Side-chain swaps in a minibinder against a Streptomyces phosphatase

The starting design is a 71-residue helical minibinder set against the low molecular weight protein-tyrosine-phosphatase of Streptomyces coelicolor. All structures and binding outcomes here are computed, not measured.

Target sequence: MTYRVCFVCTGNICRSPMAEAVFRARVEDAGLGHLVEADSAGTGGWHEGEGADPRTEAVLADHGYGLDHAARQFQQSWFSRLDLVVALDAGHLRALRRLAPTERDAAKVRLLRSYDPAVAGGDLDVPDPYYGGRDGFEECLEMVEAASTGLLAAVREQVEGRAA

Starting binder: RKYGGVGMTNEQVIERVAPLFRKPIAFLREPSASEQAKEDFLEALRGSFANNFKSKEHQELLLNYVKRALQ

A model of the two together, with the target as the first chain:
Amino acid sequence: MTYRVCFVCTGNICRSPMAEAVFRARVEDAGLGHLVEADSAGTGGWHEGEGADPRTEAVLADHGYGLDHAARQFQQSWFSRLDLVVALDAGHLRALRRLAPTERDAAKVRLLRSYDPAVAGGDLDVPDPYYGGRDGFEECLEMVEAASTGLLAAVREQVEGRAA
Amino acid sequence: RKYGGVGMTNEQVIERVAPLFRKPIAFLREPSASEQAKEDFLEALRGSFANNFKSKEHQELLLNYVKRALQ
């Protein structure tokens, strides 16, 4: 069975598709593509069916990442099929934990930047770039890339422990 | 990075970003949308505006604009 990771932000067009694309690339580069699956969703549904924001697509393409994306609203029923739910900020974390049907499911929700060792004692949010300019999307990518290294290591430990 | 806001009037700030609120406002005004969903959206906007606007006045202006639109 695969280890399933879902990245969640508000609209599923900016931050979480970016995190999905970066993490999937890291998983594939590590040779773990047969053990780990990644997708993304939003706490809100108003972009359902839309592709990622053009600025997200541009920043990903400029840095060599691919993405095939259609926005989705995160559903309560998905907790049973997911191993890890990665919130992009504290608001997403609270909303997802409130949605979780059990404490076991709520415990699946973690902040993305909690996996970035350089953010010890600091702000764990990935700021929402949607209402600002292009530079915010580049900064979002930097934060996502930095956190994805630690996230990959944590997920690798989980899948290698399972396979044992 | 953030909108500088120097020399921007309140009307200019709203005009620039109000189109970006149309979809979530329409979605959240539907009878099926919960009050918790509206509260979650406003909380998310507070964080987003703090990240994207230097002026606290503009941040509150935009939050009030959206709050009124959701009522």

The binder's first two helices lie mostly across target loops. Binder Lys23, Pro24, Phe27, Leu28 and Phe41 gather around target Trp46, while binder Tyr3, Leu20, Phe21, Leu45, Ser48, Phe49 and Asn52 meet target Tyr131. Salt bridges reach target Glu50, Arg94 and Arg98. Every swap below is in the binder, and each mutant is built on the running best.

1. Phe27 to Tyr and Gln36 to Glu. In helix 1, Phe27 rests on target Gly45 and Trp46; in helix 2, Gln36 lies against target Arg98. The pair is predicted to compromise affinity. Tyr27 adds a hydrogen bond to target Gln73 and Glu36 a salt bridge to Arg98, while binder Tyr3 trades packing on target Tyr131 for contacts with Gly133 and Asp135. These contacts do not readily explain the loss.

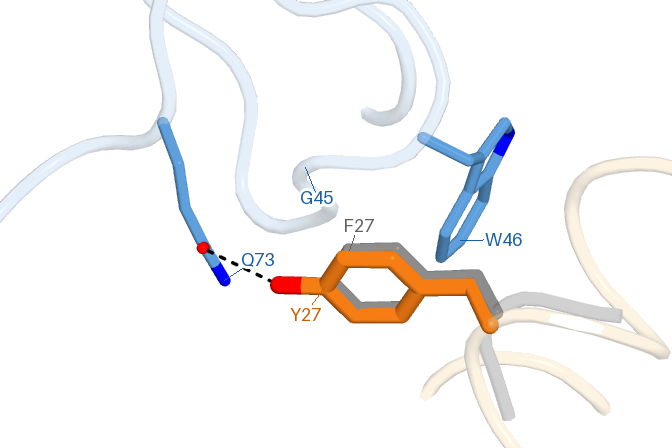
Phe27 to Tyr beside target Gly45, Trp46 and Gln73, with the old side chain gray, the new one orange and target residues blue. In every panel, a dashed line is a polar contact in that particular model; the text goes by what most predictions agree on, which may be fewer bonds.

2. Val17 to Ile, Lys23 to Trp and Phe27 to Thr, all in helix 1. Val17 grazes target Tyr131, Lys23 pairs with target Glu50, and both Lys23 and Phe27 flank target Trp46. Computed against the running best, the outcome is strongly negative for binding. No reliable binding mode emerges, perhaps because a salt bridge and part of the enclosure around Trp46 disappear together.

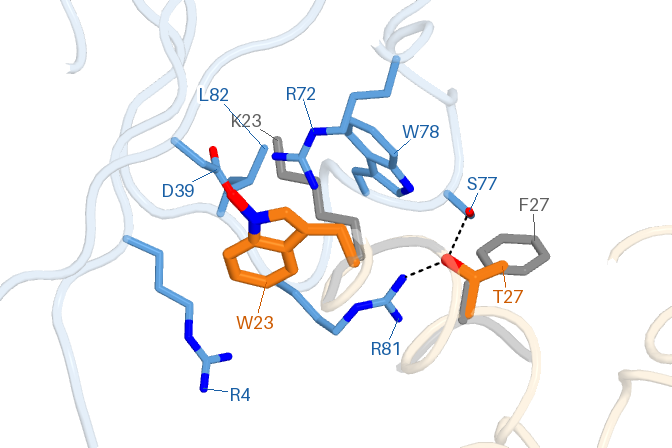
Lys23 to Trp and Phe27 to Thr, with the old binder overlaid on the new pose, near target Arg72, Trp78 and Arg81.

3. Tyr3 to Trp and Phe27 to Leu. Tyr3, in the opening loop, touches target Tyr131 and Gly132 and hydrogen-bonds to the Tyr131 backbone; Phe27 covers target Gly45 and Trp46. Modelling suggests much poorer binding. The binder's placement becomes uncertain, and losing either the hydroxyl at 3 or the flat ring at 27 could be responsible.

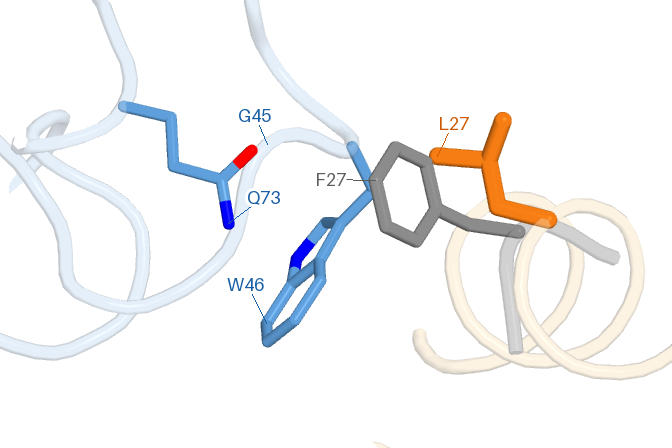
Phe27 to Leu beside target Gly45, Trp46 and Gln73.

4. Lys23 to Met and Glu43 to Asn. Lys23 lies along target Trp46 and pairs with target Glu50, while Glu43 in helix 2 pairs with target Arg94. The predicted consequence is greatly weakened binding. There is no trustworthy complex to inspect, but both replacements are neutral, so lost charge pairing is a plausible cause.

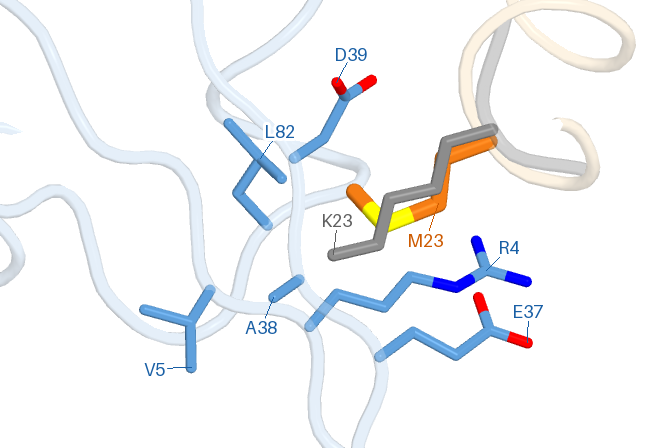
Lys23 to Met, with the old binder overlaid on the new pose, near target Arg4, Glu37 and Asp39.

5. Asp40 to Trp and Ser48 to Tyr, both in helix 2. Asp40 forms a salt bridge with target Arg98; Ser48 sits against target Asp128 and Tyr131, hydrogen-bonding to the former. Built into the running best, these swaps loosen predicted binding sharply. The model cannot settle on an arrangement, possibly because large rings crowd places that suit short side chains.

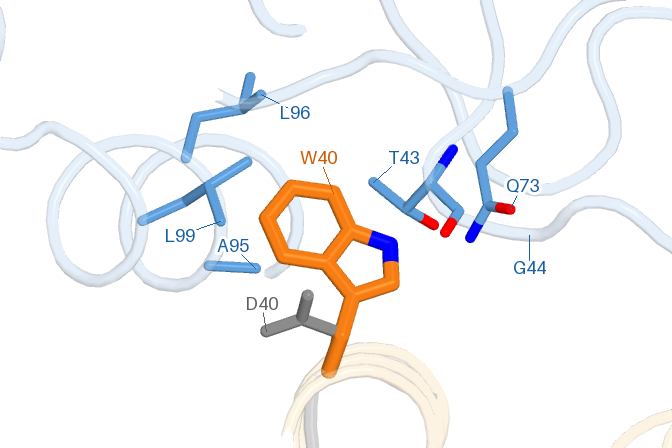
Asp40 to Trp, with the old binder overlaid on the new pose, near target Gln73, Ala95 and Leu99.

6. Gln36 to Glu, Ser48 to Glu and Arg68 to Glu. Gln36 touches target Arg98, Ser48 bonds to target Asp128, and Arg68 in helix 3 has no regular partner on the target. With these in place, the target is expected to be engaged far worse than by the running best. The docking is unreliable; a long acidic side chain beside Asp128 is one suspect.

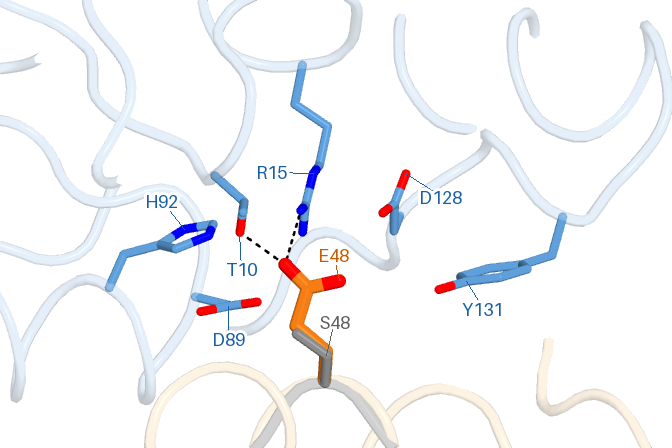
Ser48 to Glu, with the old binder overlaid on the new pose, near target Arg15, Asp128 and Tyr131.

7. Leu28 to Met and Asn52 to Lys. Leu28 touches target Trp46, and Asn52, at the end of helix 2, hydrogen-bonds to the backbone of target Asp128 and Gly132. The pair is predicted to compromise affinity severely. Met28 still reaches Trp46, but Lys52 lies against target Pro129, Tyr131 and Gly132 without those bonds, and binder Tyr3 and Leu20 lose packing. Lysine probably cannot reproduce the short amide's fit to the loop backbone.

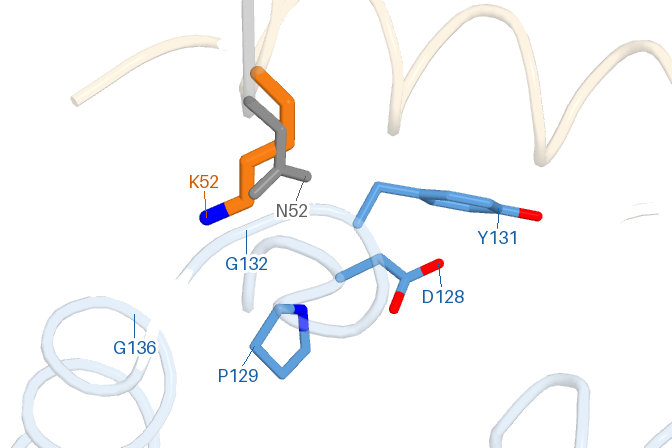
Asn52 to Lys among target Asp128, Pro129, Tyr131 and Gly132.

8. Leu45 to Met, Ser48 to Asp and Asn51 to Arg, all in helix 2. Leu45 touches target Tyr131, Ser48 bonds to target Asp128, and Asn51 meets target Pro127 and the Asp128 backbone. Against the running best, the computed outcome is negative. Met45 keeps its contact and Arg51 pairs with target Asp125, but Asp48 puts a like charge beside Asp128. Losing the hydrogen bonds there may outweigh the new salt bridge.

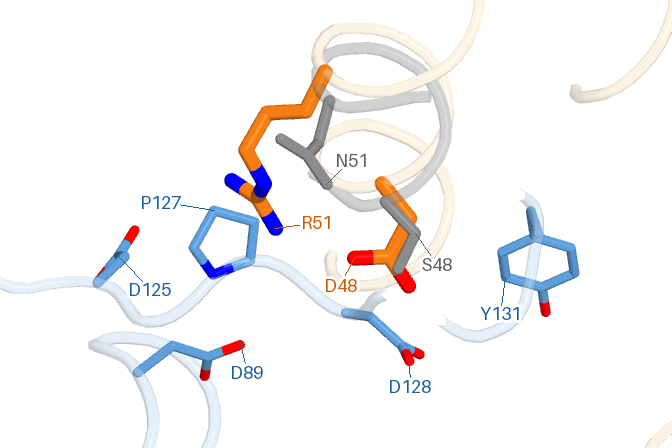
Ser48 to Asp and Asn51 to Arg near target Asp125, Pro127, Asp128 and Tyr131.

9. Leu20 to Met and Asn51 to Tyr. Leu20 in helix 1 leans on target Tyr130 and Tyr131; Asn51 touches target Pro127 and bonds to the Asp128 backbone. Modelling suggests much better binding, and this mutant becomes the running best. Met20 keeps the same partners, while Tyr51 spreads over target Pro127, Pro129 and Gly136 and hydrogen-bonds to target Glu139. Binder Phe53 also joins in at Tyr131. Aromatic rings sit well on prolines, making Tyr51 an appealing explanation, though Met20 may contribute.

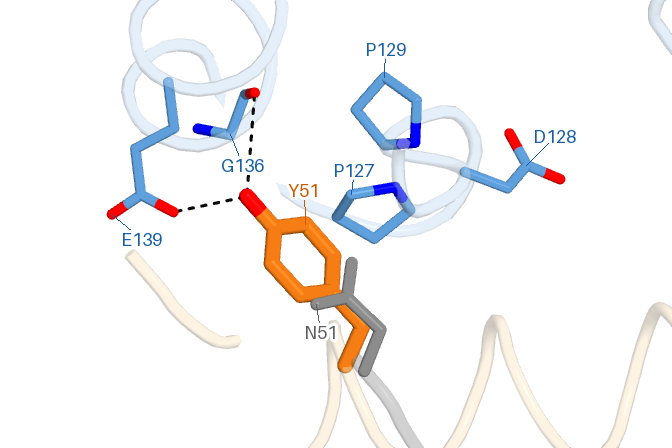
Asn51 to Tyr with target Pro127, Asp128, Pro129, Gly136 and Glu139.

10. Met8 to Leu, Phe27 to Tyr and Ser48 to Asp. Met8 is a loop residue without lasting target contact, Phe27 covers target Gly45 and Trp46, and Ser48 bonds to target Asp128. The predicted consequence is roughly preserved binding, and the swaps are not kept. Tyr27 bonds to target Gln73, Asp48 again sits close to Asp128, and the binder's N-terminal backbone bonds to target Gly133, Arg134 and Asp135. Gains and losses may cancel.

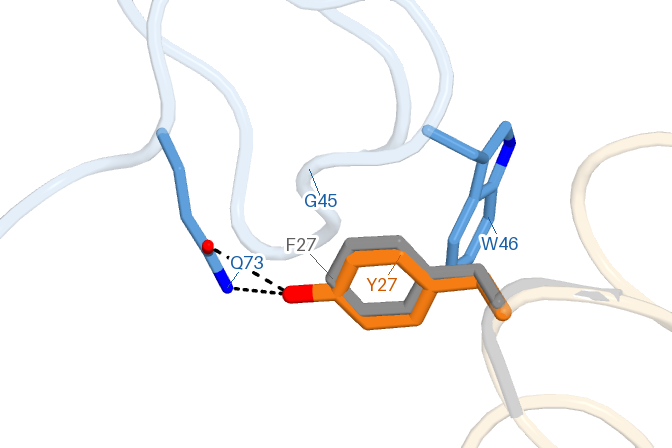
Phe27 to Tyr near target Gly45, Trp46 and Gln73.

11. Phe21 to Leu and Phe27 to Tyr. In helix 1, Phe21 contacts target Tyr131, and Phe27 contacts target Gly45 and Trp46. Engineered into the running best, the pair tightens predicted binding and is carried forward. Leu21 still meets Tyr131 and Tyr27 bonds to target Gln73, while binder Tyr3 loses its packing. Since earlier Tyr27 mutants bring no gain, a better fit of the smaller Leu21 is plausible but unproven.

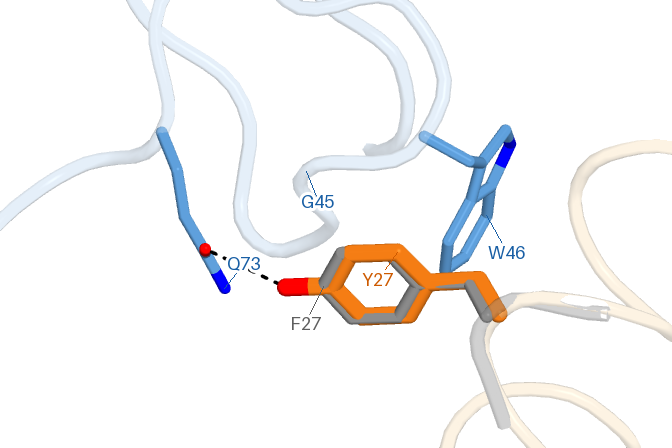
Phe27 to Tyr alongside target Gly45, Trp46 and Gln73.

12. Pro24 to Trp and Asp40 to Leu. Pro24 in helix 1 nestles against target Trp46, and Asp40 pairs with target Arg98. With these in place, modelled engagement is far worse than for the running best. No dependable pose results. Tryptophan may be too bulky beside Trp46, and leucine cannot keep the salt bridge.

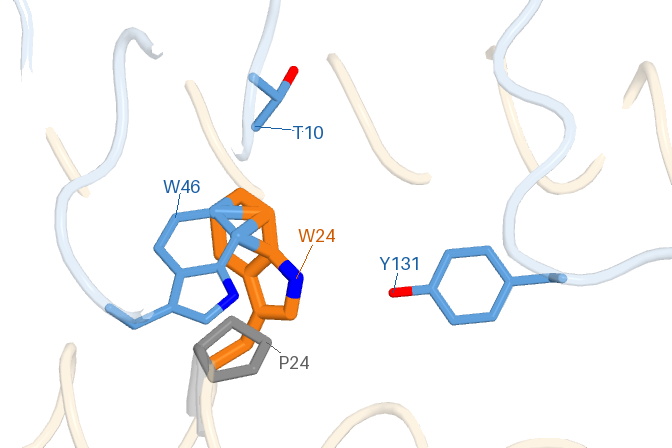
Pro24 to Trp with target Thr10, Trp46 and Tyr131.

13. Val17 to Phe, Tyr27 to Phe and Ser48 to Ala. Val17 now rests on target Tyr131, Tyr27 bonds to target Gln73, and Ser48 bonds to the side chain and backbone of target Asp128. The trio is predicted to boost affinity slightly, giving a new running best. Phe17 only brushes Tyr131, while Phe27 and Ala48 keep their packing without the hydrogen bonds. Those bonds appear dispensable, and alanine's preference for helices may help, but the contacts do not explain the gain.

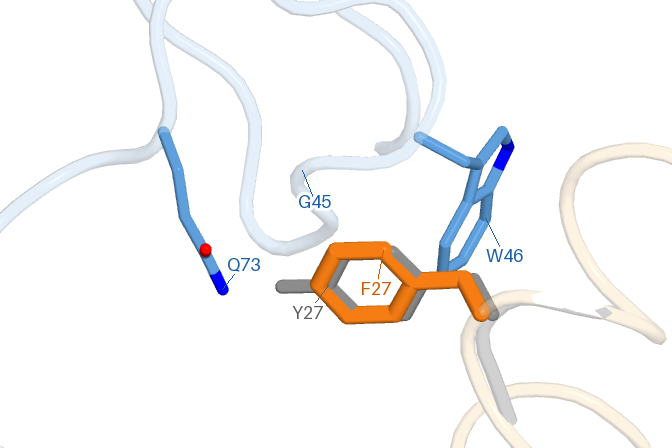
Tyr27 to Phe beside target Gly45, Trp46 and Gln73.

14. Met20 to Lys and Phe27 to Tyr. Met20 lies on target Tyr130 and Tyr131, and Phe27 on target Gly45 and Trp46. Computed against the running best, the outcome is probably negative. Tyr27 regains the bond to target Gln73, and Lys20 keeps the tyrosine contacts but brings its charge near target Arg55. Repulsion is possible, though this pair cannot establish it.

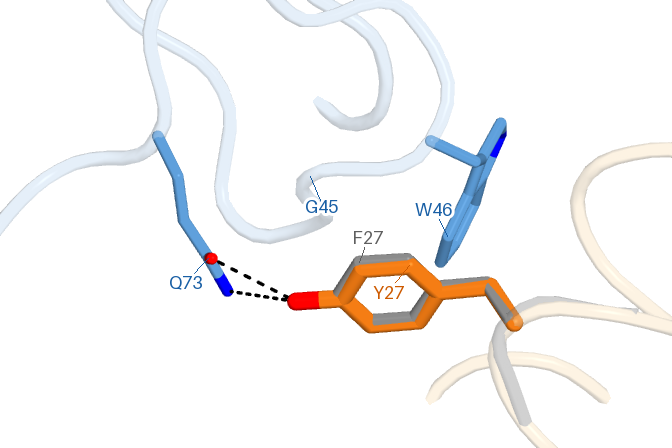
Phe27 to Tyr with target Gly45, Trp46 and Gln73.

15. Leu21 to Val, Phe27 to Val and Asp40 to Lys. Leu21 touches target Tyr131, Phe27 covers target Gly45 and Trp46, and Asp40 pairs with target Arg98. Modelling suggests far poorer binding, with no convincing placement. Valine is short and less suited to helices, and lysine would face a like charge, so any of the swaps could contribute.

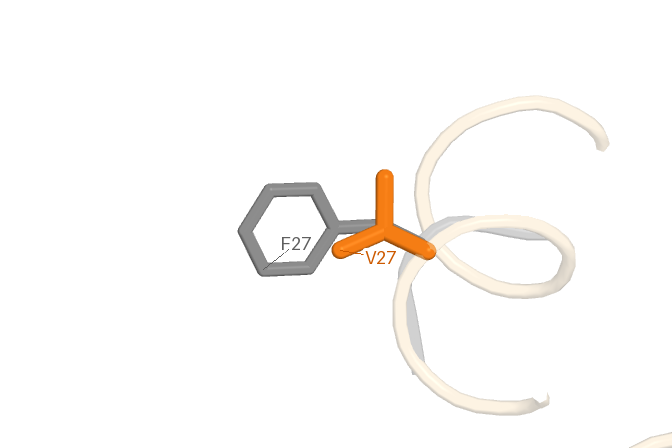
Phe27 to Val, with the old binder overlaid on the new pose and no target residue near enough to draw.

16. Arg1 to His and Phe49 to Leu. The N-terminal Arg1 now forms a salt bridge with target Glu139, and Phe49 in helix 2 touches target Tyr131. The expected consequence is about the same binding, so the running best stands. Leu49 loses regular contact, but His1 makes backbone bonds to target Arg134 and Asp135, and binder Lys2 takes over Glu139. The terminus may compensate, or the Phe49 contact may matter little.

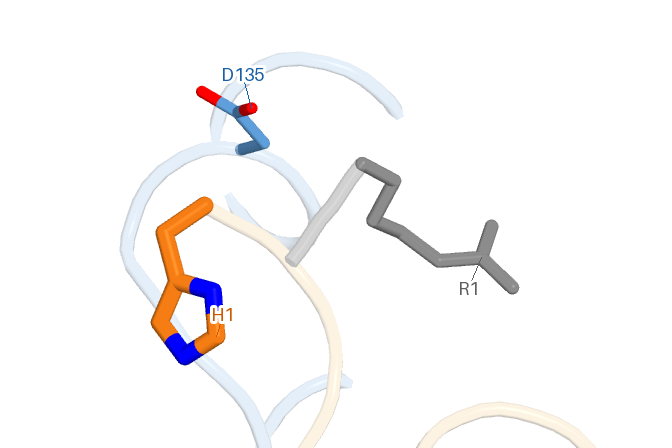
Arg1 to His, with the old binder overlaid on the new pose, beside target Asp135.

17. Glu30 to Lys and Ala44 to Glu. Glu30 sits in a loop without consistent target contact, and Ala44 in helix 2 just reaches target Thr10. Added to the running best, the pair leaves predicted binding about level and is not retained. Lys30 stays uninvolved, while Glu44 hydrogen-bonds to target Thr10 and His92 and pairs with target Arg15. It also approaches target Asp89 and Asp128, so repulsion and the cost of shedding water may offset those gains.

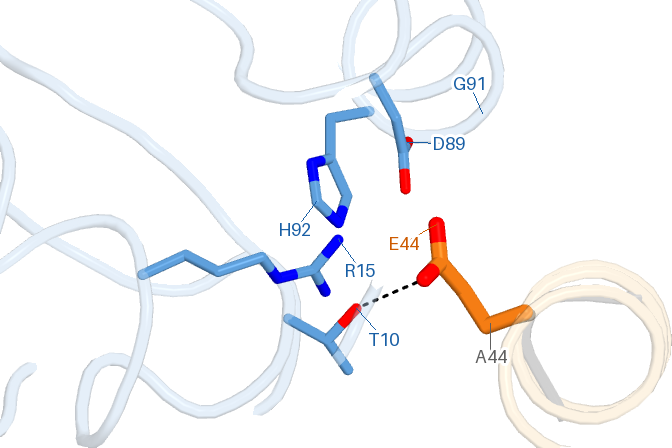
Ala44 to Glu among target Thr10, Arg15, Asp89 and His92.

18. Met8 to Leu and Met20 to Lys. Met8 has no stable target partner, and Met20 lies on target Tyr130 and Tyr131. With these in place, the target is predicted to be engaged about as well as by the running best, which stays. Lys20 again touches both tyrosines near target Arg55, Leu8 remains uninvolved, and binder Arg1 gains backbone bonds to target Arg134 and Asp135. Lysine's long hydrocarbon stem may stand in for methionine, which cautions against blaming it alone for mutant 14.

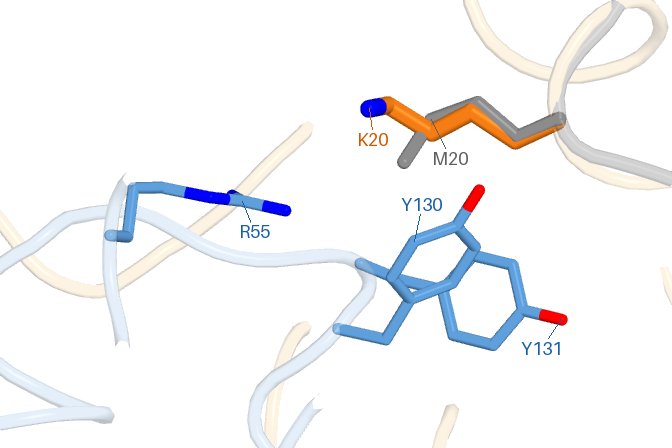
Met20 to Lys with target Arg55, Tyr130 and Tyr131.

19. Asp40 to Glu and Asn52 to Ser. Asp40 pairs with target Arg98, and Asn52 bonds to the backbone of target Asp128 and Gly132. The pair is predicted to compromise affinity heavily, leaving no well-defined complex. Both swaps are chemically mild, which suggests that exact reach matters at one or both positions.

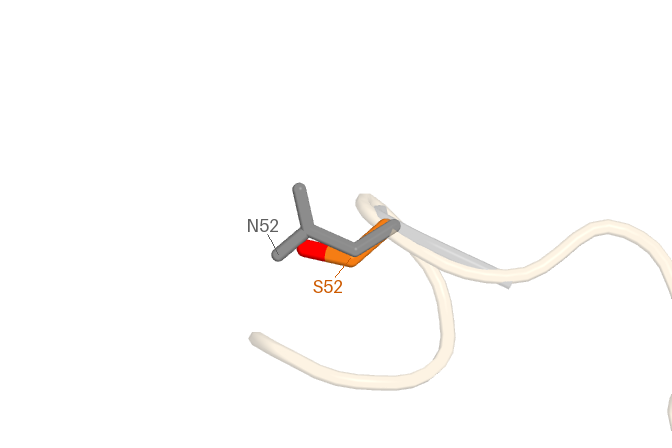
Asn52 to Ser, with the old binder overlaid on the new pose and no target residue within drawing range.

The overall best is mutant 13, which has a confidently modelled interface and is predicted to bind far better than the start. It carries Val17 to Phe, Leu20 to Met, Phe21 to Leu, Ser48 to Ala and Asn51 to Tyr, with position 27 back at Phe.

Final binder: RKYGGVGMTNEQVIERFAPMLRKPIAFLREPSASEQAKEDFLEALRGAFAYNFKSKEHQELLLNYVKRALQ

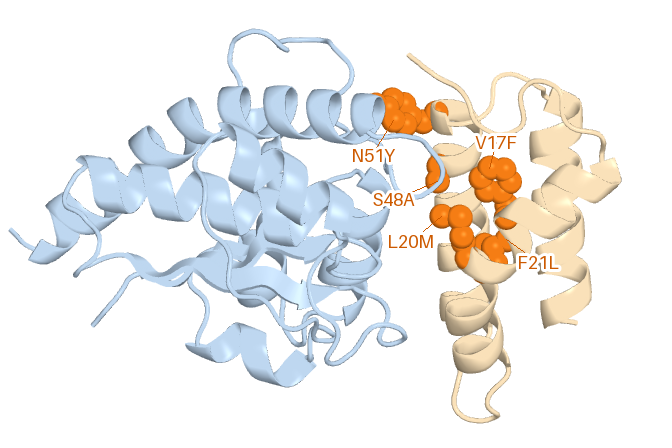
The whole final complex, with the target pale blue, the binder pale orange and side chains that differ from the start as orange spheres.

The predictions favor a binder that wraps both target Trp46 and target Tyr131. Around Trp46, that means an aromatic Phe or Tyr at binder position 27, supported by Lys23, Pro24, Leu28 and Phe41. Around Tyr131, it means mostly hydrophobic packing from binder Met20, Leu21, Leu45 and Phe53, with some latitude at 20 and 49 and a small residue at 48. Along that same target loop, the favored designs use binder Asn52 to hydrogen-bond to the backbone, and binder Tyr51 to cover the prolines and reach target Glu139.

The predictions also favor keeping binder Lys23 opposite target Glu50 and binder Asp40 opposite target Arg98. They argue against nonaromatic residues at 27, Trp at 24, Tyr or Glu at 48, and replacing Lys23, Asp40 or Asn52, although each warning rests on combined swaps. An extra hydrogen bond or salt bridge is no assurance of better predicted binding, particularly when it places an acidic side chain near target Asp128.